# Designing a nanobody against thioredoxin

Target, thioredoxin: MKFEQPDDIQLDGLAERLDGLEETWGNALEKNLIEMNLDPNLKHSVIFIDNLETRVFCCEECDHWRRVEIRVYNEIADRKMCEDCDENY

Starting nanobody, numbered sequentially along the chain: QVQLVESGGGSVQPGGSLRLSCVVSGYTVSGLGFGWFRQVPGKGLEWVSGINGGSGNTYYADSVKGRFTISQDNAKNTVYLQMNSLKPEDTAMYYCAAYGERSTPFSEDAYWGKGTQVTVSS

Co-folded model of the target and the binder:
């Protein structure tokens, strides 16, 4: 039986690859899904995106991939960002 | 048995608004992932927006972020796409796709509607 959604080990590995990259969300995901021999169409699955975003996110202020533990809500910008970007407000 | 029917397309001038609907029958929207896709004649499909029917989390392509809003109405078993500040480059056939928890929009068991045309021109 072949699963189309990655398991937790695969998601953790993908998050490790993404963490620290400075690339657009779509480009980073497509490249790293392919390198892990995963279906690149996963980038269009909201189920996959929800699962990945429990681990990492792409900060809209600096375009860096960060661990979600440093994600904060900035009331001035009315959006989520990494703690480093939040400090500049 | 599962069917998706899009509606709400039409012609508008630049800057106008439209609201697309995707009515789902044969399955409950809260158990599915959803995506809106669009296709310009002579080009491939472009992902526009998605919503997880279970979590309610929403996602958008950069080209529509801030202008389009995806939502769901579980009582009507319907997914919506509110399109504001429409541009000529938004002209396309818009499709709704639905897929289960273990699938993607391009999986063999994904469901697609027949599309609704959106035309933005002066």
């Amino acid at each position: 039986m072949k699963f189309e959604q990655p398991d937790d080990i695969q998601l953790d590995g993908l998050a490790e690859r993404l963490d620290g990259l400075e690339e657009t969300w779509g480009n980073a995901l497509e490249k790293n899904l392919i390198e892990m021999n995963l279906d690149p169409n996963l980038k269009h699955s909201v189920i996959f995106i929800d699962n990945l975003e429990t681990r990492v996110f792409c900060c809209e202020e600096c375009d860096h991939w960060r661990r979600v533990e440093i994600r904060v809500y900035n009331e001035i910008a009315d959006r989520k960002m990494c703690e480093d970007c939040d400090e500049n407000y | 048995q599962v069917q998706l029917v899009e509606s709400g397309g039409g012609s508008v001038q630049p800057g106008g608004s439209l609201r697309l609907s995707c009515v789902v029958s044969g399955y409950t929207v809260s158990g599915l992932g959803f995506g809106w896709f669009r296709q310009v004649p002579g080009k491939g499909l472009e992902w526009v927006s998605g919503i997880n029917g279970g979590s309610g989390n929403t996602y958008y392509a950069d080209s529509v972020k801030g202008r389009f809003t995806i939502s769901q109405d579980n009582a009507k078993n319907t997914v919506y796409l509110q399109m504001n500040s429409l541009k000529p480059e938004d002209t396309a056939m818009y499709y709704c796709a639905a897929y289960g928890e273990r699938s993607t929009p391009f999986s063999e068991d994904a469901y697609w509607g027949k599309g609704t045309q959106v035309t933005v021109s002066s």

All structures here are computed, and the effect of each swap is inferred from the predicted interface rather than measured.

## CDR3 and CDR2 around the target's H44

The first variant is Y99N/F106V, both in CDR3. Y99 hydrogen-bonds to the backbone of the target's H44 and V46 and lies against S45, V46 and I47, while F106 touches N41 and H44. The pair likely disfavors complex formation strongly, so the starting design remains the current lead. No reliable pose emerges. Losing both aromatic rings may leave the loop poorly supported, but neither swap can be blamed alone.

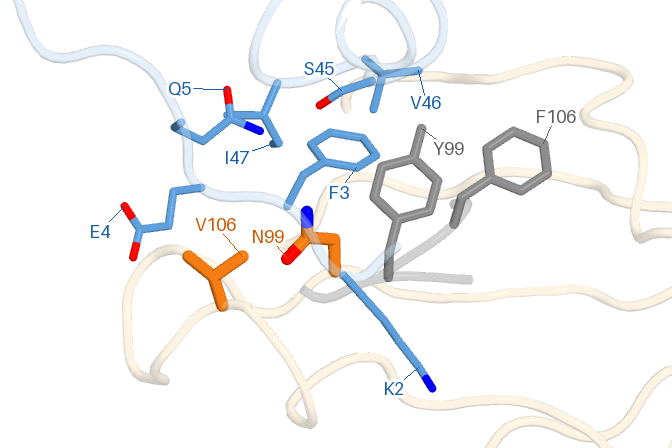
Y99N/F106V near the target's S45, V46 and I47, with old side chains in gray, new ones in orange and target residues in blue. These views use one predicted model apiece and draw its polar contacts as dashes; the text goes by what most predictions agree on, which may be fewer bonds.

G50L adds a side chain in CDR2, where glycine only grazes the target's V46. It is predicted to be favorable for binding and becomes the current lead. L50 rests against the target's H44 and I49, probably filling space that glycine left empty. The pose also shifts: the binder's W47 and Y59 reach the target's W25 and Y59 hydrogen-bonds to E53, while the binder's S55 and N57 let go of the target's D50.

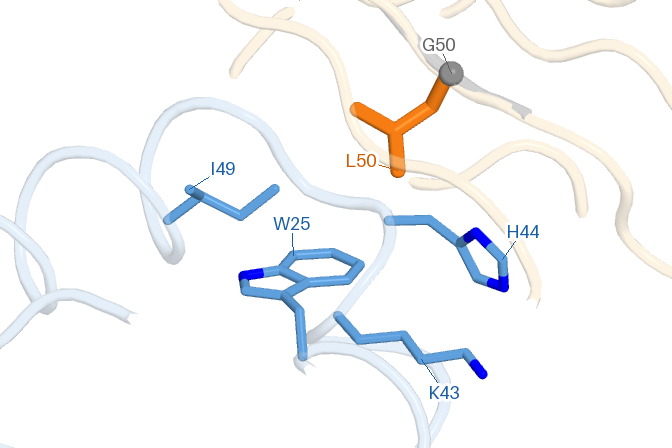
G50L beside the target's H44 and I49, with the old binder laid onto the new pose.

L50F puts a ring in place of the leucine touching the target's H44 and I49. Incorporating it is expected to reduce affinity sharply, so leucine stays. F50 meets V46 and I49 instead, and the binder's F37 also loses H44. The ring is probably the wrong size or shape for this space.

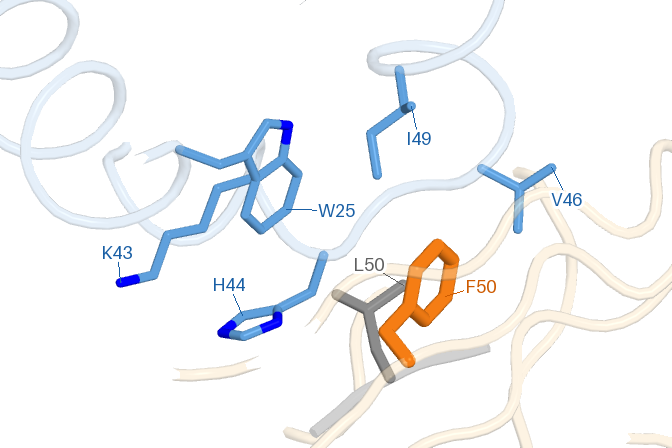
L50F among the target's H44, V46 and I49.

Next comes N52R/F106I. In CDR2, N52 touches the target's V46 and hydrogen-bonds to its D50, while F106 contacts N41 and H44. This variant likely disfavors complex formation strongly and is dropped. The model cannot place it with confidence. Arginine may be too long for this spot despite the nearby acid, though F106I could equally be responsible.

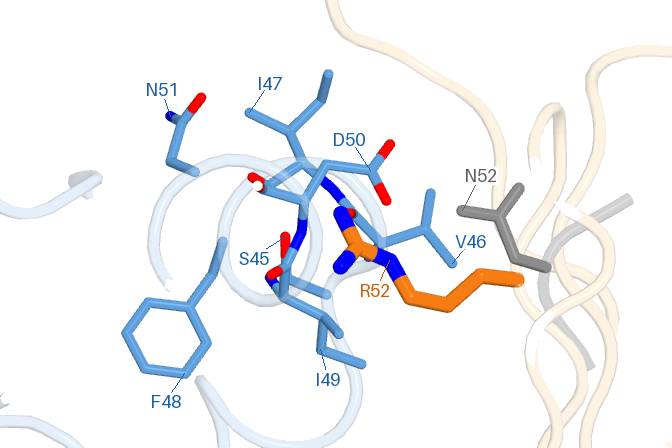
N52R near the target's V46 and D50, with the variant laid onto the earlier pose.

E101L/F106P alters CDR3. E101 uses its backbone to hydrogen-bond with the target's S45, V46 and I47 and also leans on I47, while F106 sits by N41 and H44. The combination is predicted to be very unfavorable for binding and is discarded. No dependable complex forms in the model. Leucine could in principle keep those backbone bonds, so a loop distorted by proline is one possible, unproven explanation.

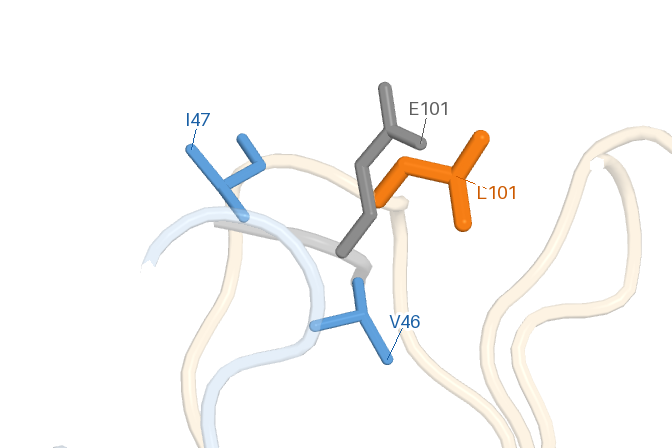
E101L beside the target's V46 and I47.

L50E/N52L swaps polarity at two CDR2 sites: L50, against the target's H44 and I49, and N52, against its V46 and D50. Incorporating both is expected to cut affinity severely, and the current lead stands. The pose is again unresolved. Burying an acid and removing a hydrogen-bond donor could each be costly.

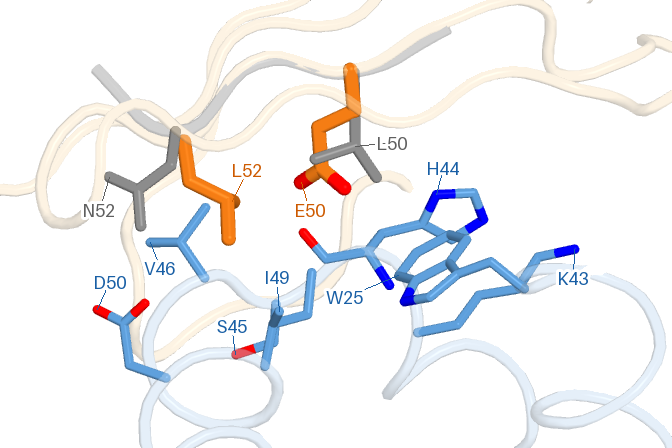
L50E/N52L near the target's H44, I49 and D50, with the variant laid onto the earlier pose.

## The edges near the target's D78 and F3

T58R/T104F changes opposite sides of the site. T58 in CDR2 brushes the target's E60, and T104 in CDR3 touches F3 and N41. Together they likely favor complex formation, and both enter the current lead. R58 forms a salt bridge with the target's D78 and hydrogen-bonds to its backbone, while F104 keeps the partners threonine had. The binder's D62 loses its bond to the target's N27, and F106 eases away from N41. The salt bridge is a plausible source of the gain, but this variant does not isolate it.

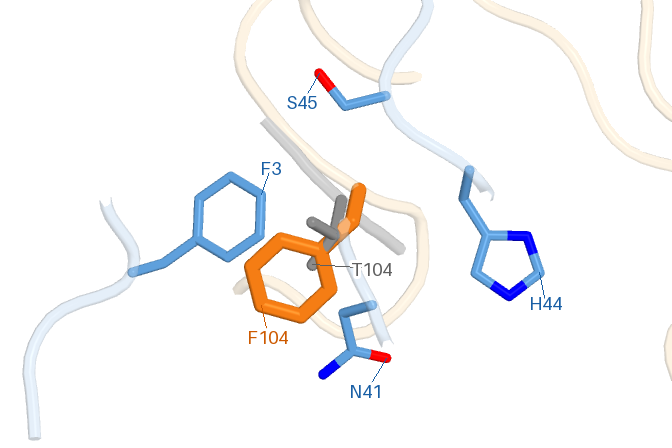
T104F beside the target's F3 and N41.

## Back around the target's H44

L50I/Y99R replaces two neighbors of the target's H44. L50 touches it and I49, while Y99 lies against it and bonds to its backbone. The pair is predicted to be highly unfavorable for binding and is not kept. With no trustworthy pose, the cause is unclear. Isoleucine branches closer to the backbone than leucine, and arginine brings charge into a snug region, so either might disturb the fit.

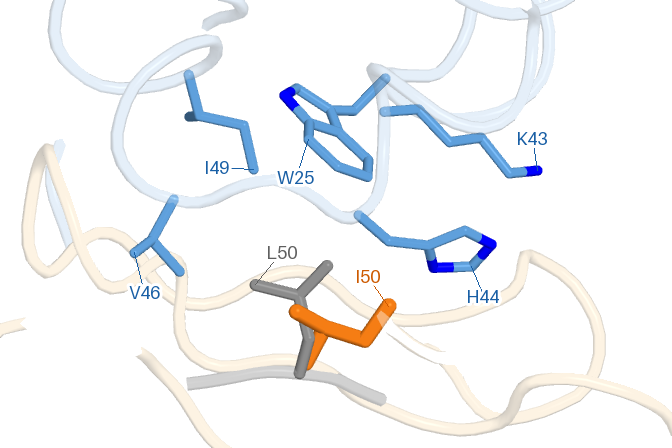
L50I near the target's H44 and I49, with the variant laid onto the earlier pose.

P105S removes a CDR3 proline that sits against the target's H44. Incorporating it is expected to reduce affinity greatly, so proline stays. This swap alone leaves the model without a convincing pose. Proline probably provides both a nonpolar surface for the histidine and a restraint on the loop, and serine offers neither.

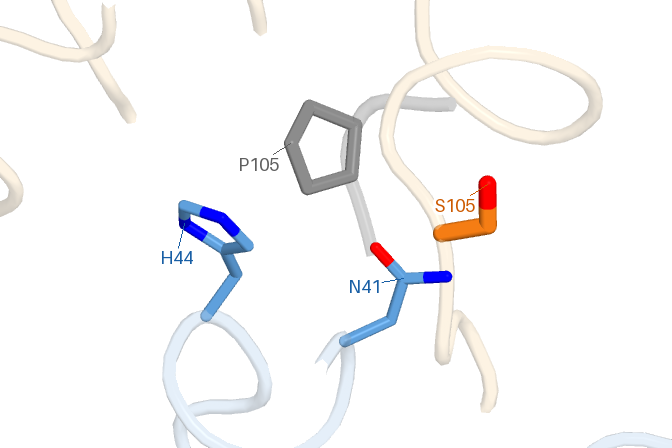
P105S near the target's N41 and H44, with the variant laid onto the earlier pose.

F106G strips off a ring that now only skims the target's N41 and H44. It likely disfavors complex formation and is set aside. G106 makes no consistent target contact, and the binder's E101 slips off the target's I47, although D62 regains N27. Since the ring touched so little, its role may be to support CDR3.

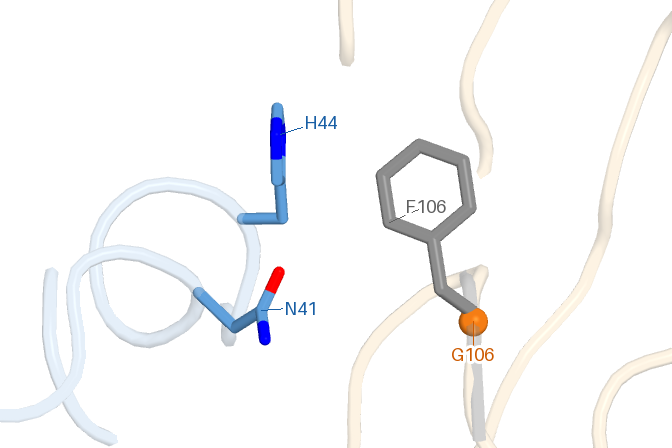
F106G near the target's N41 and H44.

F106L puts a smaller hydrophobic group at that same lightly touching position. It is predicted to be unfavorable for binding, so F106 remains. Leucine has no lasting contact with the target, and the binder's F37 and Y99 no longer rest against the target's H44. This also fits the idea that the ring holds its neighbors in place.

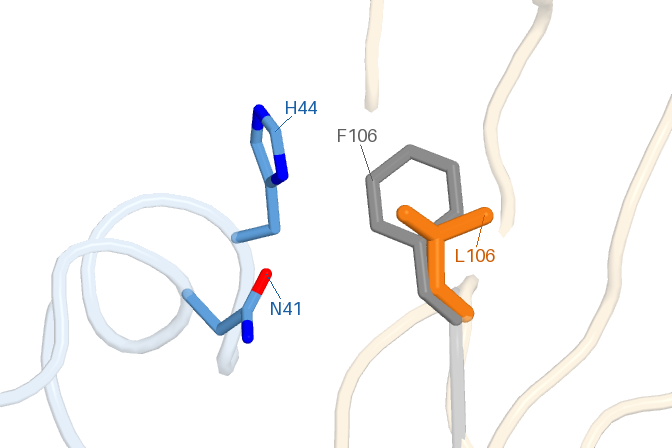
F106L near the target's N41 and H44.

## The target's acidic D50 and E53 and their surroundings

In Y59K/R102D, the CDR2 tyrosine touches the target's W25, I49 and E53 and hydrogen-bonds to E53. The CDR3 arginine lies on the target's I47 and bonds to Q5 through its backbone. Incorporating the pair is expected to boost affinity, and it becomes the current lead.

K59 keeps W25 and I49 while forming a salt bridge with E53. D102 retains the backbone bond and now rests on Q5. The binder's S55 and N57 regain hydrogen bonds to the target's D50, and N57 adds one to E53, though E101 loses side-on contact with I47. Lysine seems well suited here, with a nonpolar stem and a charged tip, but the two swaps share the credit.

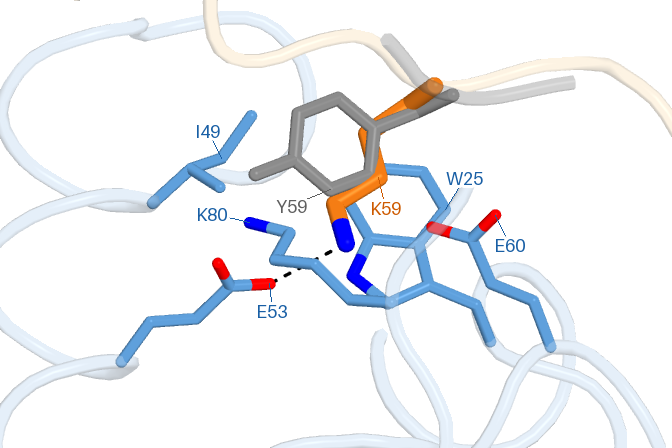
Y59K among the target's W25, I49 and E53.

L50D places an acid where leucine meets the target's H44 and I49. It likely disfavors complex formation strongly and is rejected. The aspartate hydrogen-bonds to H44 but loses I49. The binder's F37 also leaves H44, and S55 and N57 release the target's D50. One polar bond apparently cannot repay the lost packing and the cost of burying a charge.

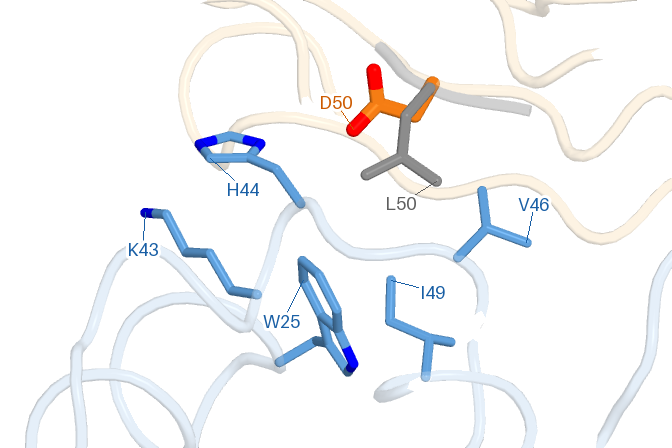
L50D beside the target's H44 and I49.

L50A/R58F shortens the leucine against the target's H44 and I49 and removes the arginine paired with its D78. The variant is predicted to be very unfavorable for binding, so neither swap is carried forward. A50 has no persistent target contact, and the binder's Y99 no longer leans on H44. F58 finds the target's Y73 and K80, with a backbone bond to K80. These contacts seemingly fail to offset a cavity and a lost salt bridge, whose separate costs are unknown.

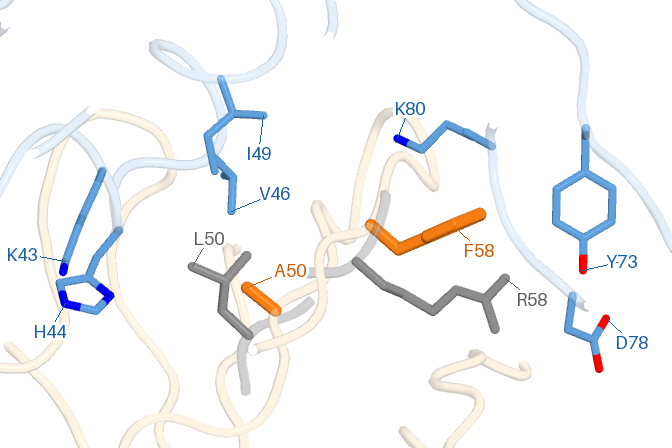
L50A/R58F with the target's H44, I49, Y73, D78 and K80.

## The CDR3 tip and the target's W25 and E53

S103T adds a methyl group to a CDR3 residue that is only loosely in touch with the target's F3, H44 and S45. Incorporating it is not expected to alter affinity appreciably, and serine is kept. Threonine's contacts are similarly faint and now include Q5. The binder's E101 regains the target's I47 while D102 stops resting on Q5, which looks like an even trade.

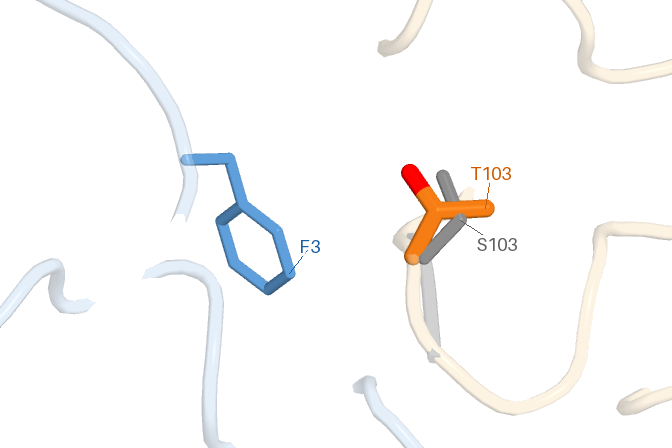
S103T near the target's F3.

K59M removes the charge from the residue that lies along the target's W25 and I49 and pairs with E53. It likely disfavors complex formation, so lysine stays. Methionine preserves both nonpolar contacts but cannot form the salt bridge. Elsewhere, the binder's F37 loses the target's H44 and S103 gains a backbone bond to S45. Because the side chains are similar in length, the result suggests that the charge matters.

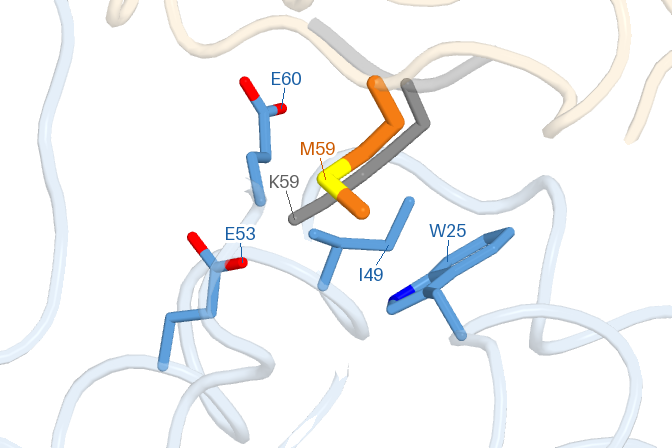
K59M among the target's W25, I49 and E53.

F104Q puts a polar side chain where phenylalanine touches the target's F3 and N41. It is predicted to be about neutral for binding, and the current lead keeps F104. Glutamine reaches the same partners, and the binder's S103 gains a backbone bond to the target's S45. A ring seems unnecessary here, which indirectly points to R58 as the source of the earlier T58R/T104F gain.

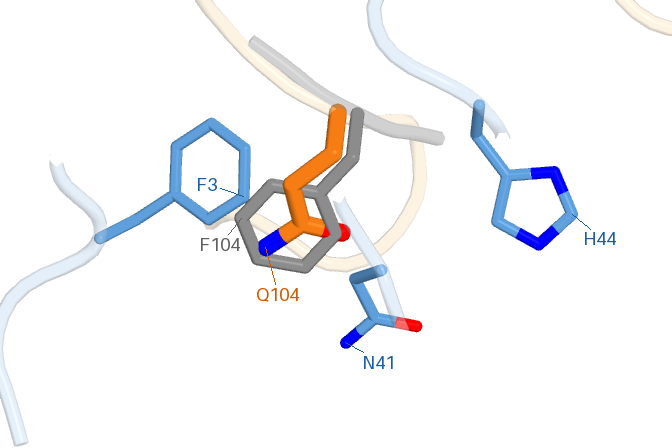
F104Q beside the target's F3 and N41.

K59Y/D102Y replaces the lysine touching the target's W25, I49 and E53, along with the aspartate at its Q5. Incorporating both is expected to reduce affinity, and neither is retained. Y59 keeps those neighbors and hydrogen-bonds to E53 and K80, but the salt bridge is gone. Y102 holds the backbone bond to Q5 and lies on I47. The binder's S55 and N57 lose their bonds to the target's D50, and N57 loses E53. That echoes the earlier lead with Y59, so tyrosine may hinder this network, although D102Y could contribute.

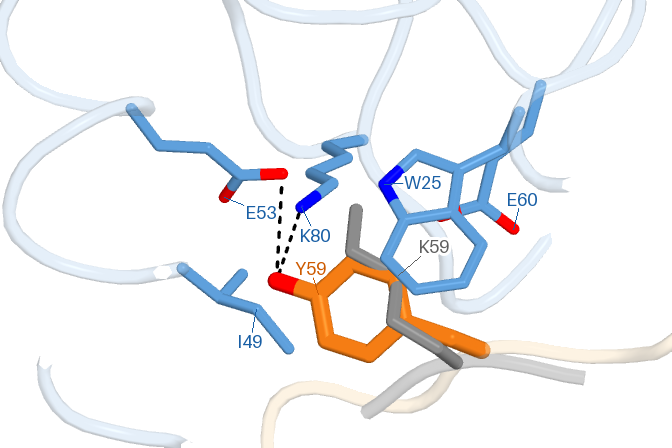
K59Y among the target's W25, I49, E53 and K80.

D102T removes the charge from the residue that rests on the target's Q5 and bonds to it through the backbone. It likely leaves complex formation essentially unaffected, and D102 stays. Threonine keeps the bond and leans on I47 instead. That bond survives with every side chain tried here, which may explain the tolerance and suggests that K59 drove the Y59K/R102D gain.

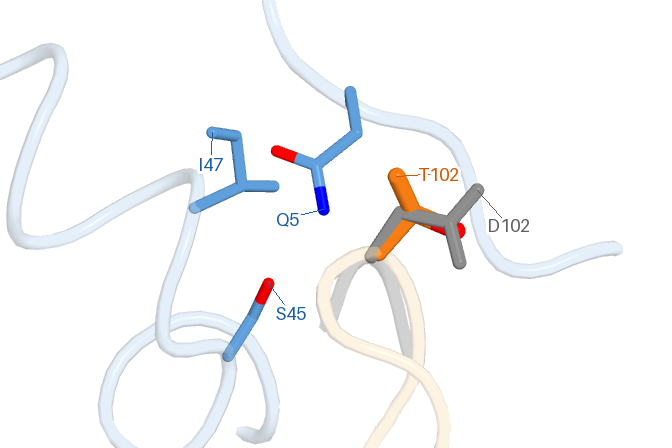
D102T near the target's Q5 and I47.

## What the target wants from a binder

The best design overall carries G50L/T58R/Y59K/R102D/T104F. It has a confidently modelled interface and is predicted to bind far better than the start.

Its sequence: QVQLVESGGGSVQPGGSLRLSCVVSGYTVSGLGFGWFRQVPGKGLEWVSLINGGSGNRKYADSVKGRFTISQDNAKNTVYLQMNSLKPEDTAMYYCAAYGEDSFPFSEDAYWGKGTQVTVSS

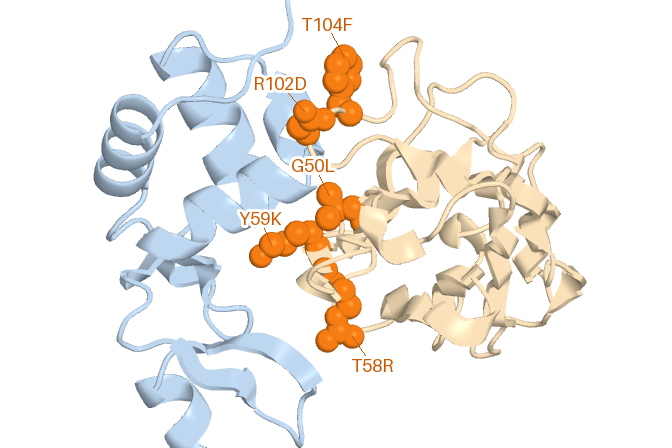
The whole final complex, with the target in pale blue, the binder in pale orange and side chains that differ from the start as orange spheres.

The predictions favor a close, largely nonpolar fit around the target's H44, supplied by the binder's F37, W47, L50, Y99 and P105. Leucine is the best residue tried at position 50, ahead of glycine, phenylalanine and aspartate. Proline is strongly preferred to serine at 105, and phenylalanine at 106 appears useful despite little direct contact. Y99 and the backbone pairing of E101 with the target's S45 to I47 look worth preserving, though neither position was changed alone.

Around that core, the predictions favor positive charges facing the target's acids: K59 for E53 and, less directly shown, R58 for D78. The binder's small polar N52, S55 and N57 supply hydrogen bonds to the target's D50. Positions 102 to 104 tolerate the single swaps tried and offer the most freedom. The changes to avoid are a ring or acid at 50, loss of the charge at 59, and removal of P105 or F106.